# Mutations in a nanobody designed against Spirosoma XisI

The binder, a nanobody, covers a largely helical surface near the N terminus of the XisI protein from Spirosoma. Every structure and every change in binding described here is computed, and none is confirmed by measurement.

Target: MDTVSHYRQLIRHQLTEYASYSVGQPVRDDVVFDSDRDRYMLVSMGWDGLKHIVQPIIRIDIIDEKVWVQEDNTDRSVTDALVAAGIPKQAIVLGFHPEHLRQHTGYAVS

Starting binder: QVQLVETGGGLVQPGGSLRLSCTASGFTFSIFGMTWYRQAPGKQRELVAVIRSYDNSTNYTDSVRGRFTISRDNTKNMVYLQMNSLKPEDTAVYYCNVLGSDSWGQGTQVTVSS

In silico complex, binder last:
Amino acid sequence: MDTVSHYRQLIRHQLTEYASYSVGQPVRDDVVFDSDRDRYMLVSMGWDGLKHIVQPIIRIDIIDEKVWVQEDNTDRSVTDALVAAGIPKQAIVLGFHPEHLRQHTGYAVS
Amino acid sequence: QVQLVETGGGLVQPGGSLRLSCTASGFTFSIFGMTWYRQAPGKQRELVAVIRSYDNSTNYTDSVRGRFTISRDNTKNMVYLQMNSLKPEDTAVYYCNVLGSDSWGQGTQVTVSS
């Protein structure tokens, strides 16, 4: 399995783990995967009382063989989970930071 | 190739206990979440329990919460399901699996009957 295919497997699996936290709850998290374009999302869906929830929680893209964490609205960093699963920090870009702030993070700038 | 072997099923009286084991091979076990599912005759397979790889946190379907406990041992590549206070409605074939996978092994039969 080549490196990018391995990243796809790990990304899909980690997002599936995040979705499993809400099993059996009225607002639950679902995954949306487009492997052809390398776009991976976790989206909250459901009803909180009279309030309809449709909210992106995590967005991860693969761009030029790097893993871009574009959104992470969780209290358990998906970036830390990806590193723990074996994706090196130099393969991860914190896309939720503007470029000039990324060089101070220990992750890839681009 | 992913291989999952379930053991520990059997016949037990209501109120009894069983511990199921699942031996996993063919993948890096420690970085994947694991599940137990069950399938009663004539019913769809249903999720029973989840244990996650990152923090070992767990979740259970409502009908077993408080009675069943999922656990894992990453050094032995094993997943367990401790089933206490068993009821006739727990009768099913039990399967372990990688979280999110739809590839199934043979399972282990649990029968709760007097």

Numbering runs sequentially along each chain and follows no antibody scheme. Initially, binder F32 and G33 in CDR1 meet target H13, while L99 in CDR3 lies against target T16, E17 and S20. CDR2 contacts target E17, S20 and Y21, and its Y54 reaches target D80, A81 and A84. All mutations are in the binder, and each candidate is compared with the incumbent, the best design so far.

Candidate 1. If the binder takes on I31T and F32R in CDR1 and L99F in CDR3, its engagement with the target will likely be greatly enhanced. F99 keeps the leucine's contacts and also reaches target H13, plausibly because a ring covers more of the helix. R32 lies against target Q9 and H13 as phenylalanine did, while T31 only grazes H13. The binder shifts: G33 and S53 lose hydrogen bonds to target E17, V50 meets target S20, and N59 engages the target's Y21 backbone and V23. No single mutation can be credited, and all three enter the incumbent.

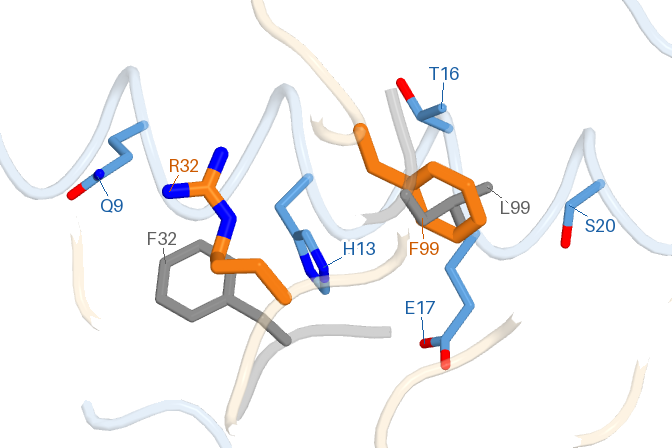
L99F and F32R beside target Q9, H13, T16, E17 and S20, with old side chains gray, new ones orange and target residues blue. Here and below, any dashes link polar atoms that lie close in one sampled model; the text goes by what most predictions agree on, which may be fewer bonds.

Candidate 2. Once T31I, R32Y and F99L are in the sequence, predicted affinity is much lower. L99 no longer reaches target H13, Y32 hydrogen-bonds to target Q9, and I31 rests on target A85. The binder shifts again, recovering the bonds to target E17 but losing the V50 contact and N59's bonds to the target backbone. The exchange suggests that the E17 bonds are worth less than the incumbent's arrangement.

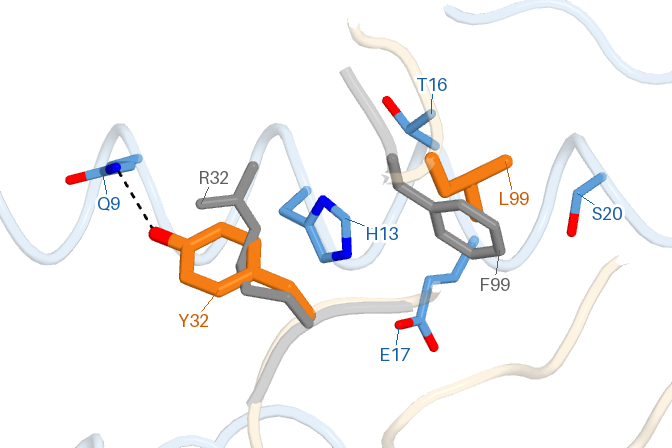
F99L and R32Y near target Q9, H13, T16, E17 and S20, with the old binder laid onto the new pose.

Candidate 3. Assuming the binder acquires R32H and F99G, the complex is expected to be far less stable. No reliable binding geometry emerges. Glycine removes the ring that spans target H13 to S20, a plausible cause, although the simultaneous change beside target Q9 and H13 prevents a firm assignment.

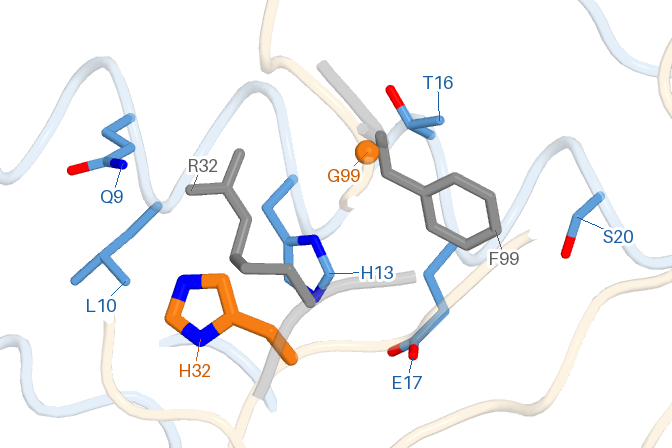
F99G and R32H with target Q9, L10, H13, T16, E17 and S20.

Candidate 4. With T31I alone, engagement will likely be severely impaired. The model cannot place the binder with confidence. T31 makes only glancing contact with target H13, and isoleucine is accommodated in the starting design, so the contacts do not explain this result.

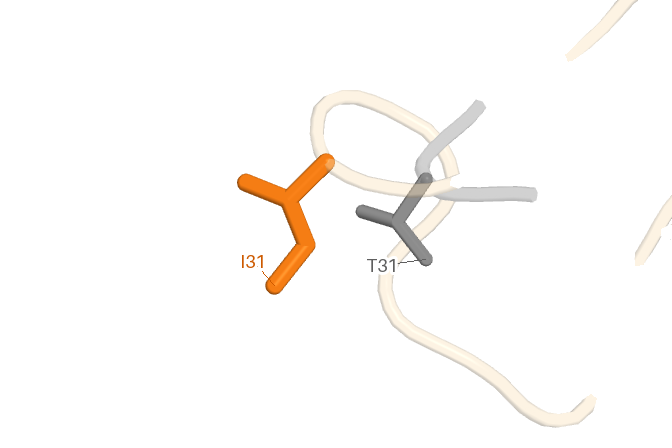
T31I, with no target residue close enough to be drawn.

Candidate 5. Once Y54K and G100F are present, computed affinity drops sharply. The binder's position becomes uncertain. Y54 in CDR2 has no persistent target contact in the incumbent, whereas G100 in CDR3 hydrogen-bonds through its backbone to target R12 and T16. A bulky side chain may disturb that close approach, but the lysine could also contribute.

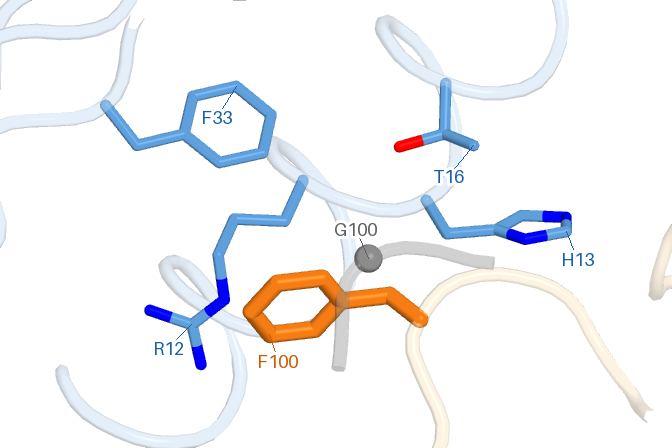
G100F beside target R12, H13, T16 and F33.

Candidate 6. Assuming R52V, F99N and G100Q, the modelled complex is much less stable. No dependable pose results. In the incumbent, R52 lies along target E17 and Y21 and hydrogen-bonds to target S20, including its backbone. Valine has neither the reach nor the side-chain donors for this, and the F99 ring and flexible G100 disappear with it.

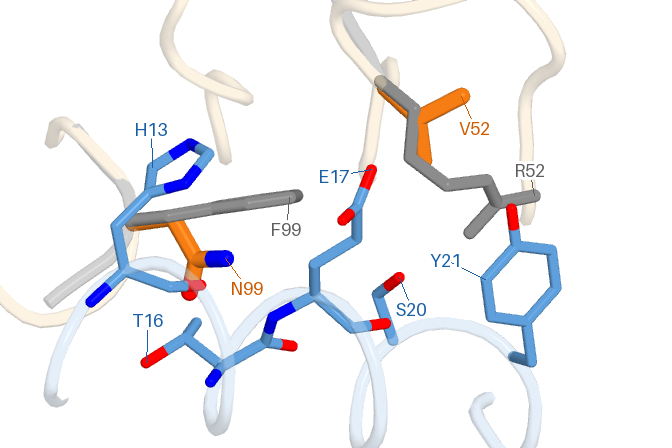
F99N and R52V near target H13, T16, E17, S20 and Y21, with the variant laid onto the earlier design's pose.

Candidate 7. If the binder takes on Y54G, its engagement will likely be enhanced. Neither residue holds a lasting target contact, and G33 even loses its backbone hydrogen bond to target H13. The contacts leave the gain unexplained, though glycine may let CDR2 turn more easily. Y54G is carried forward.

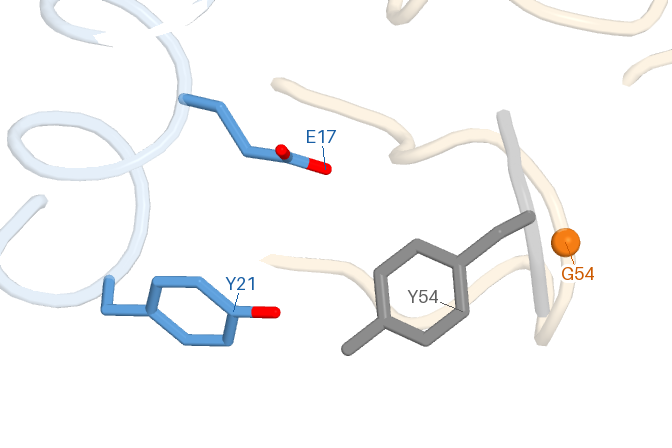
Y54G with target E17 and Y21.

Candidate 8. Once F99Y and S101H are in CDR3, predicted affinity is far lower. No convincing complex forms in the model. S101 has no regular target contact to lose, while tyrosine adds a hydroxyl to the ring lying on the target helix. Burying that polar group may be costly, but its effect cannot be separated from the histidine's.

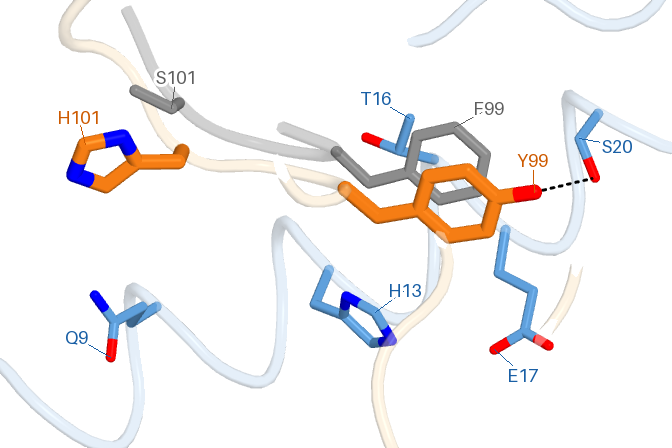
F99Y and S101H with target Q9, H13, T16, E17 and S20.

Candidate 9. Assuming the binder acquires N59S, F99S and D102V, the complex is expected to be much less stable. Its geometry is unresolved. In the incumbent, N59 in CDR2 hydrogen-bonds to the backbone of target Y21 and V23, and D102 in CDR3 forms a salt bridge with target R12. The mutations shorten the first side chain, neutralize the second and remove the ring between them.

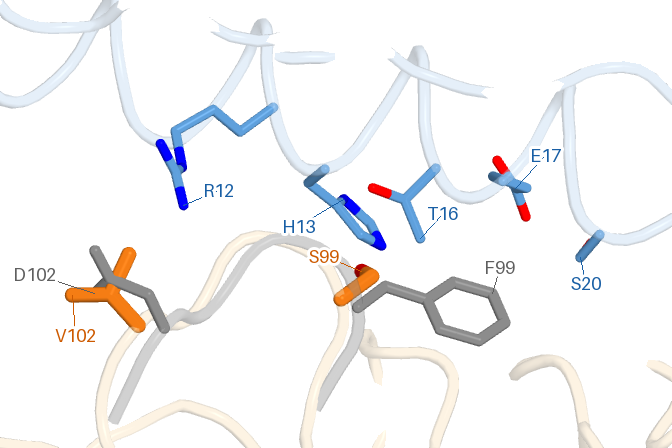
F99S and D102V near target R12, H13, T16, E17 and S20, with the variant laid onto the earlier design's pose.

Candidate 10. If the binder takes on T31A and F99W, engagement will likely be greatly impaired. The model offers no trustworthy placement. Tryptophan may be too large for the space F99 fills against target H13, T16, E17 and S20. However, candidate 4 shows that position 31 is itself sensitive, so alanine may share the blame.

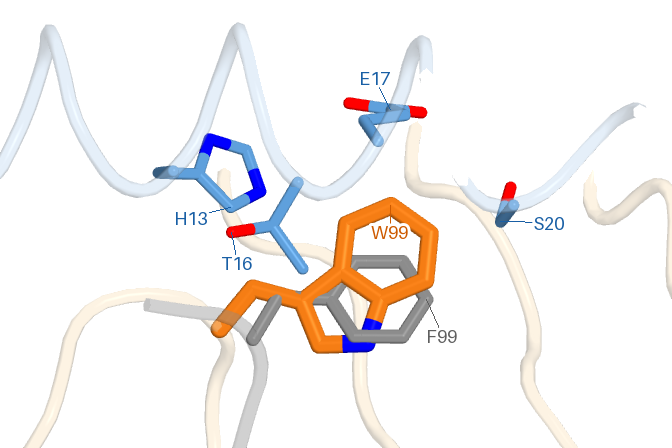
F99W beside target H13, T16, E17 and S20.

Candidate 11. Once V50I is in CDR2, predicted affinity is lower. Isoleucine rests on target S20 just as valine does. Its extra methyl group finds no new partner and may crowd a spot that valine already fills.

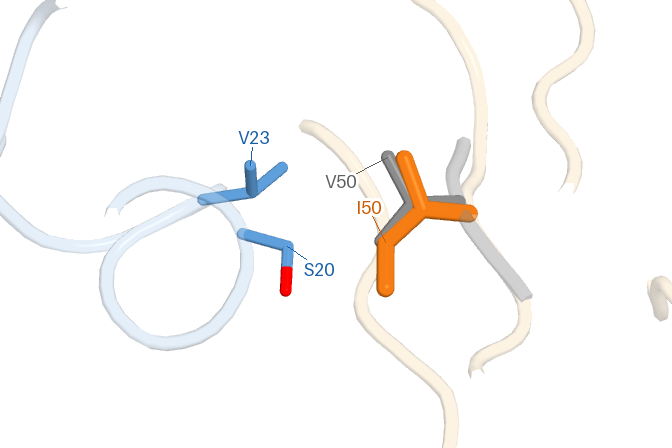
V50I with target S20 and V23.

Candidate 12. Assuming N59Y alone, the computed complex is far less stable. The binder has no well-defined position. The asparagine both nestles against target Y21 and V23 and hydrogen-bonds to their backbone. This isolated loss suggests that a compact amide suits the junction of helix and loop much better than a large ring.

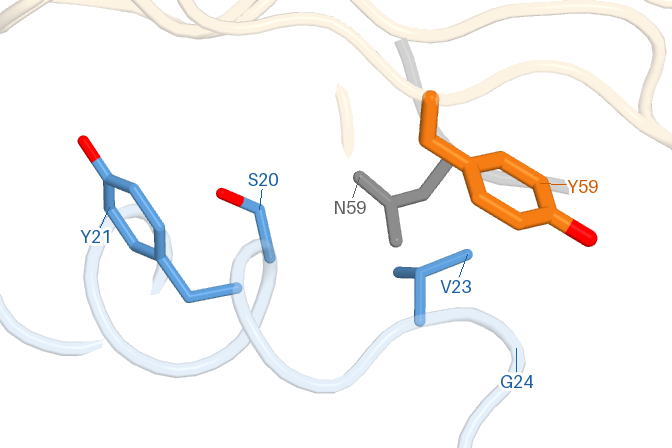
N59Y beside target S20, Y21, V23 and G24.

Candidate 13. With N59Q and D102Q, engagement will likely be strongly impaired. No reliable pose is found. Both residues remain polar, but glutamine may overshoot the target backbone from position 59, and at 102 it lacks the charge to pair with target R12.

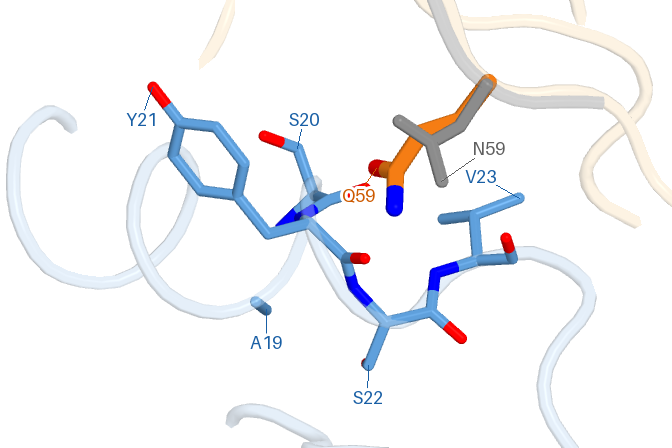
N59Q near target A19, S20, Y21, S22 and V23, with the variant laid onto the earlier design's pose.

Candidate 14. Once F99Y and D102E are in the sequence, modelled affinity is much lower. Y99 touches the same target residues as phenylalanine, but E102 merely brushes target R12 and S35, and the salt bridge is gone. Negative charge alone thus seems insufficient, although the tyrosine hydroxyl may also carry a cost.

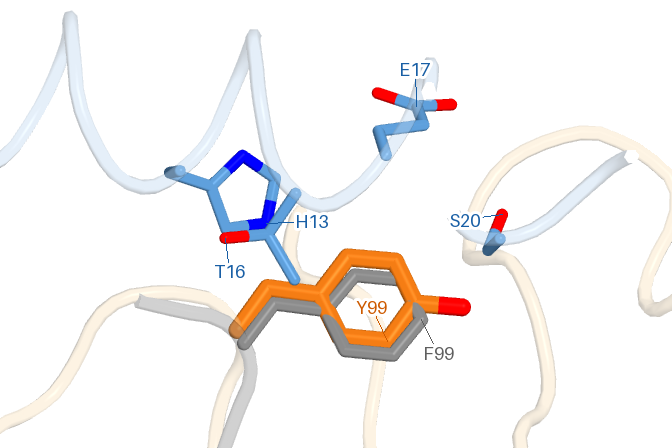
F99Y against target H13, T16, E17 and S20.

Candidate 15. Assuming the binder acquires R32N, V50H and N59F, predicted stability falls steeply. The binding geometry is again uncertain. Phenylalanine cannot make the N59 side-chain hydrogen bonds, histidine adds bulk beside target S20, and asparagine offers target H13 less surface. The CDR2 changes echo candidates 11 and 12.

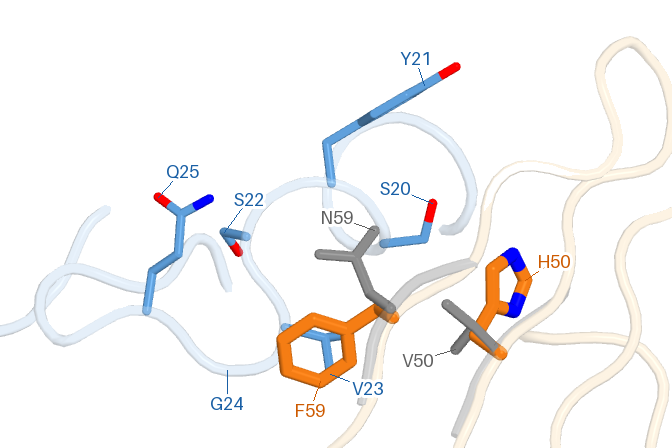
N59F and V50H near target S20, Y21, V23 and G24, with the variant laid onto the earlier design's pose.

Candidate 16. If the binder takes on N59D, F99I and D102Y, engagement will likely be much impaired. The model settles on no credible arrangement. Aspartate matches asparagine in size but cannot donate to the target backbone, isoleucine lacks the flat ring, and tyrosine cannot form the salt bridge with target R12. Any of these may matter.

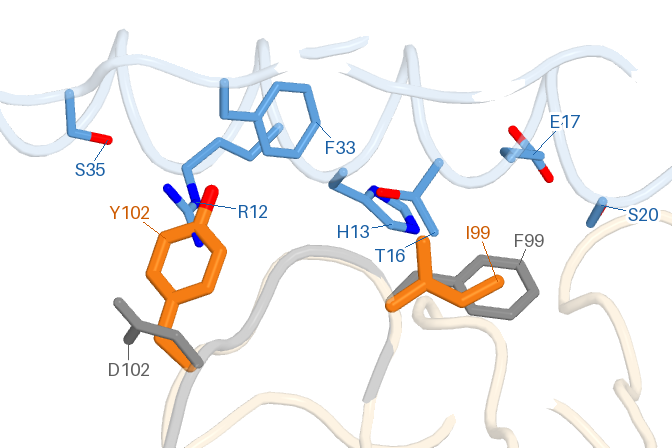
F99I and D102Y near target R12, H13, T16, E17 and S20, with the variant laid onto the earlier design's pose.

Candidate 17. Once R32H and V98S are in the sequence, predicted affinity is higher. H32 lies against target H13 as arginine did, and G33 regains its backbone hydrogen bond to that residue. Position 98 in CDR3 has no consistent target contact either way, so any effect is probably indirect. Both mutations are kept, with neither isolated. Histidine's acceptance here points to F99G as the likelier liability in candidate 3.

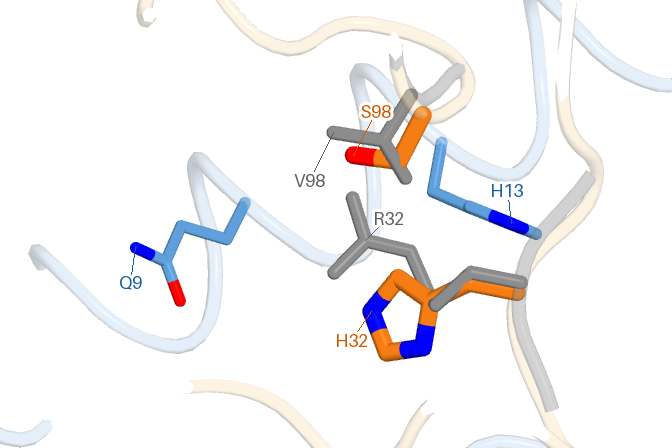
R32H and V98S with target Q9 and H13.

Candidate 18. Assuming G33E and F99S, the complex is expected to be far less stable. The binder cannot be positioned reliably. Glutamate adds bulk and charge where the G33 backbone approaches target H13, while serine strips away the ring that also covers that residue.

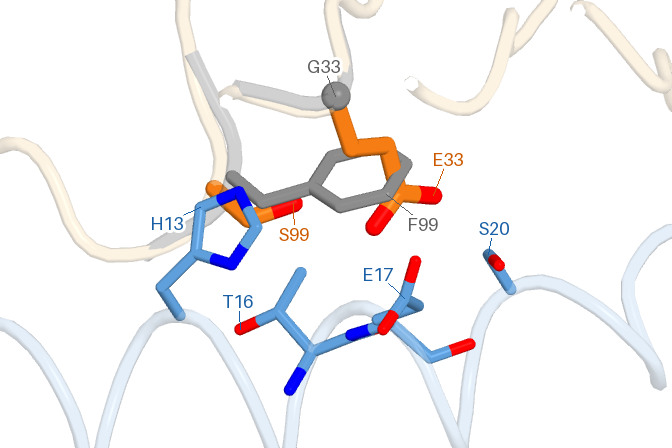
F99S and G33E near target H13, T16, E17 and S20, with the variant laid onto the earlier design's pose.

The best design overall is candidate 17, which carries I31T, F32H, Y54G, V98S and L99F. It is predicted to bind far better than the start, through a confidently modelled interface.

Final binder: QVQLVETGGGLVQPGGSLRLSCTASGFTFSTHGMTWYRQAPGKQRELVAVIRSGDNSTNYTDSVRGRFTISRDNTKNMVYLQMNSLKPEDTAVYYCNSFGSDSWGQGTQVTVSS

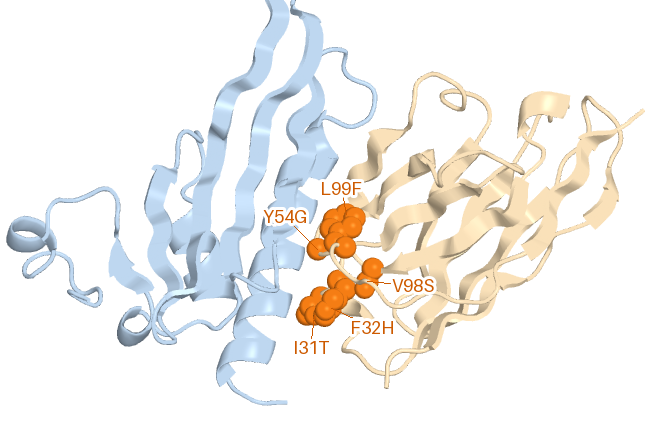
The whole final complex, with the target pale blue, the binder pale orange and side chains that differ from the start as orange spheres.

The predictions favor a binder that follows the target helix from R12 to Y21 and continues onto loop residues V23 and G24. At the center they favor phenylalanine at binder position 99, spread over target H13, T16, E17 and S20. Every candidate replacing it fares much worse, though always alongside other mutations. Binder G33 and G100 supply backbone hydrogen bonds to the helix, and H32 rests on target H13. Toward the loop, the favored binder residues are a small hydrophobic V50 against target S20, a long hydrogen-bonding R52 reaching the same residue, and a compact amide, N59, at the target's Y21 and V23 backbone. Binder framework residues L47 and R65 meet target V23 and the G24 backbone, respectively, but are not varied.

The predictions also favor threonine at binder position 31 and glycine at 54, for reasons the contacts do not reveal. Aspartate at 102 appears worth retaining, although its salt bridge with target R12 is not among the final design's contacts. The clearest changes to avoid, each predicted to weaken binding on its own, are isoleucine at 31 or 50 and tyrosine at 59.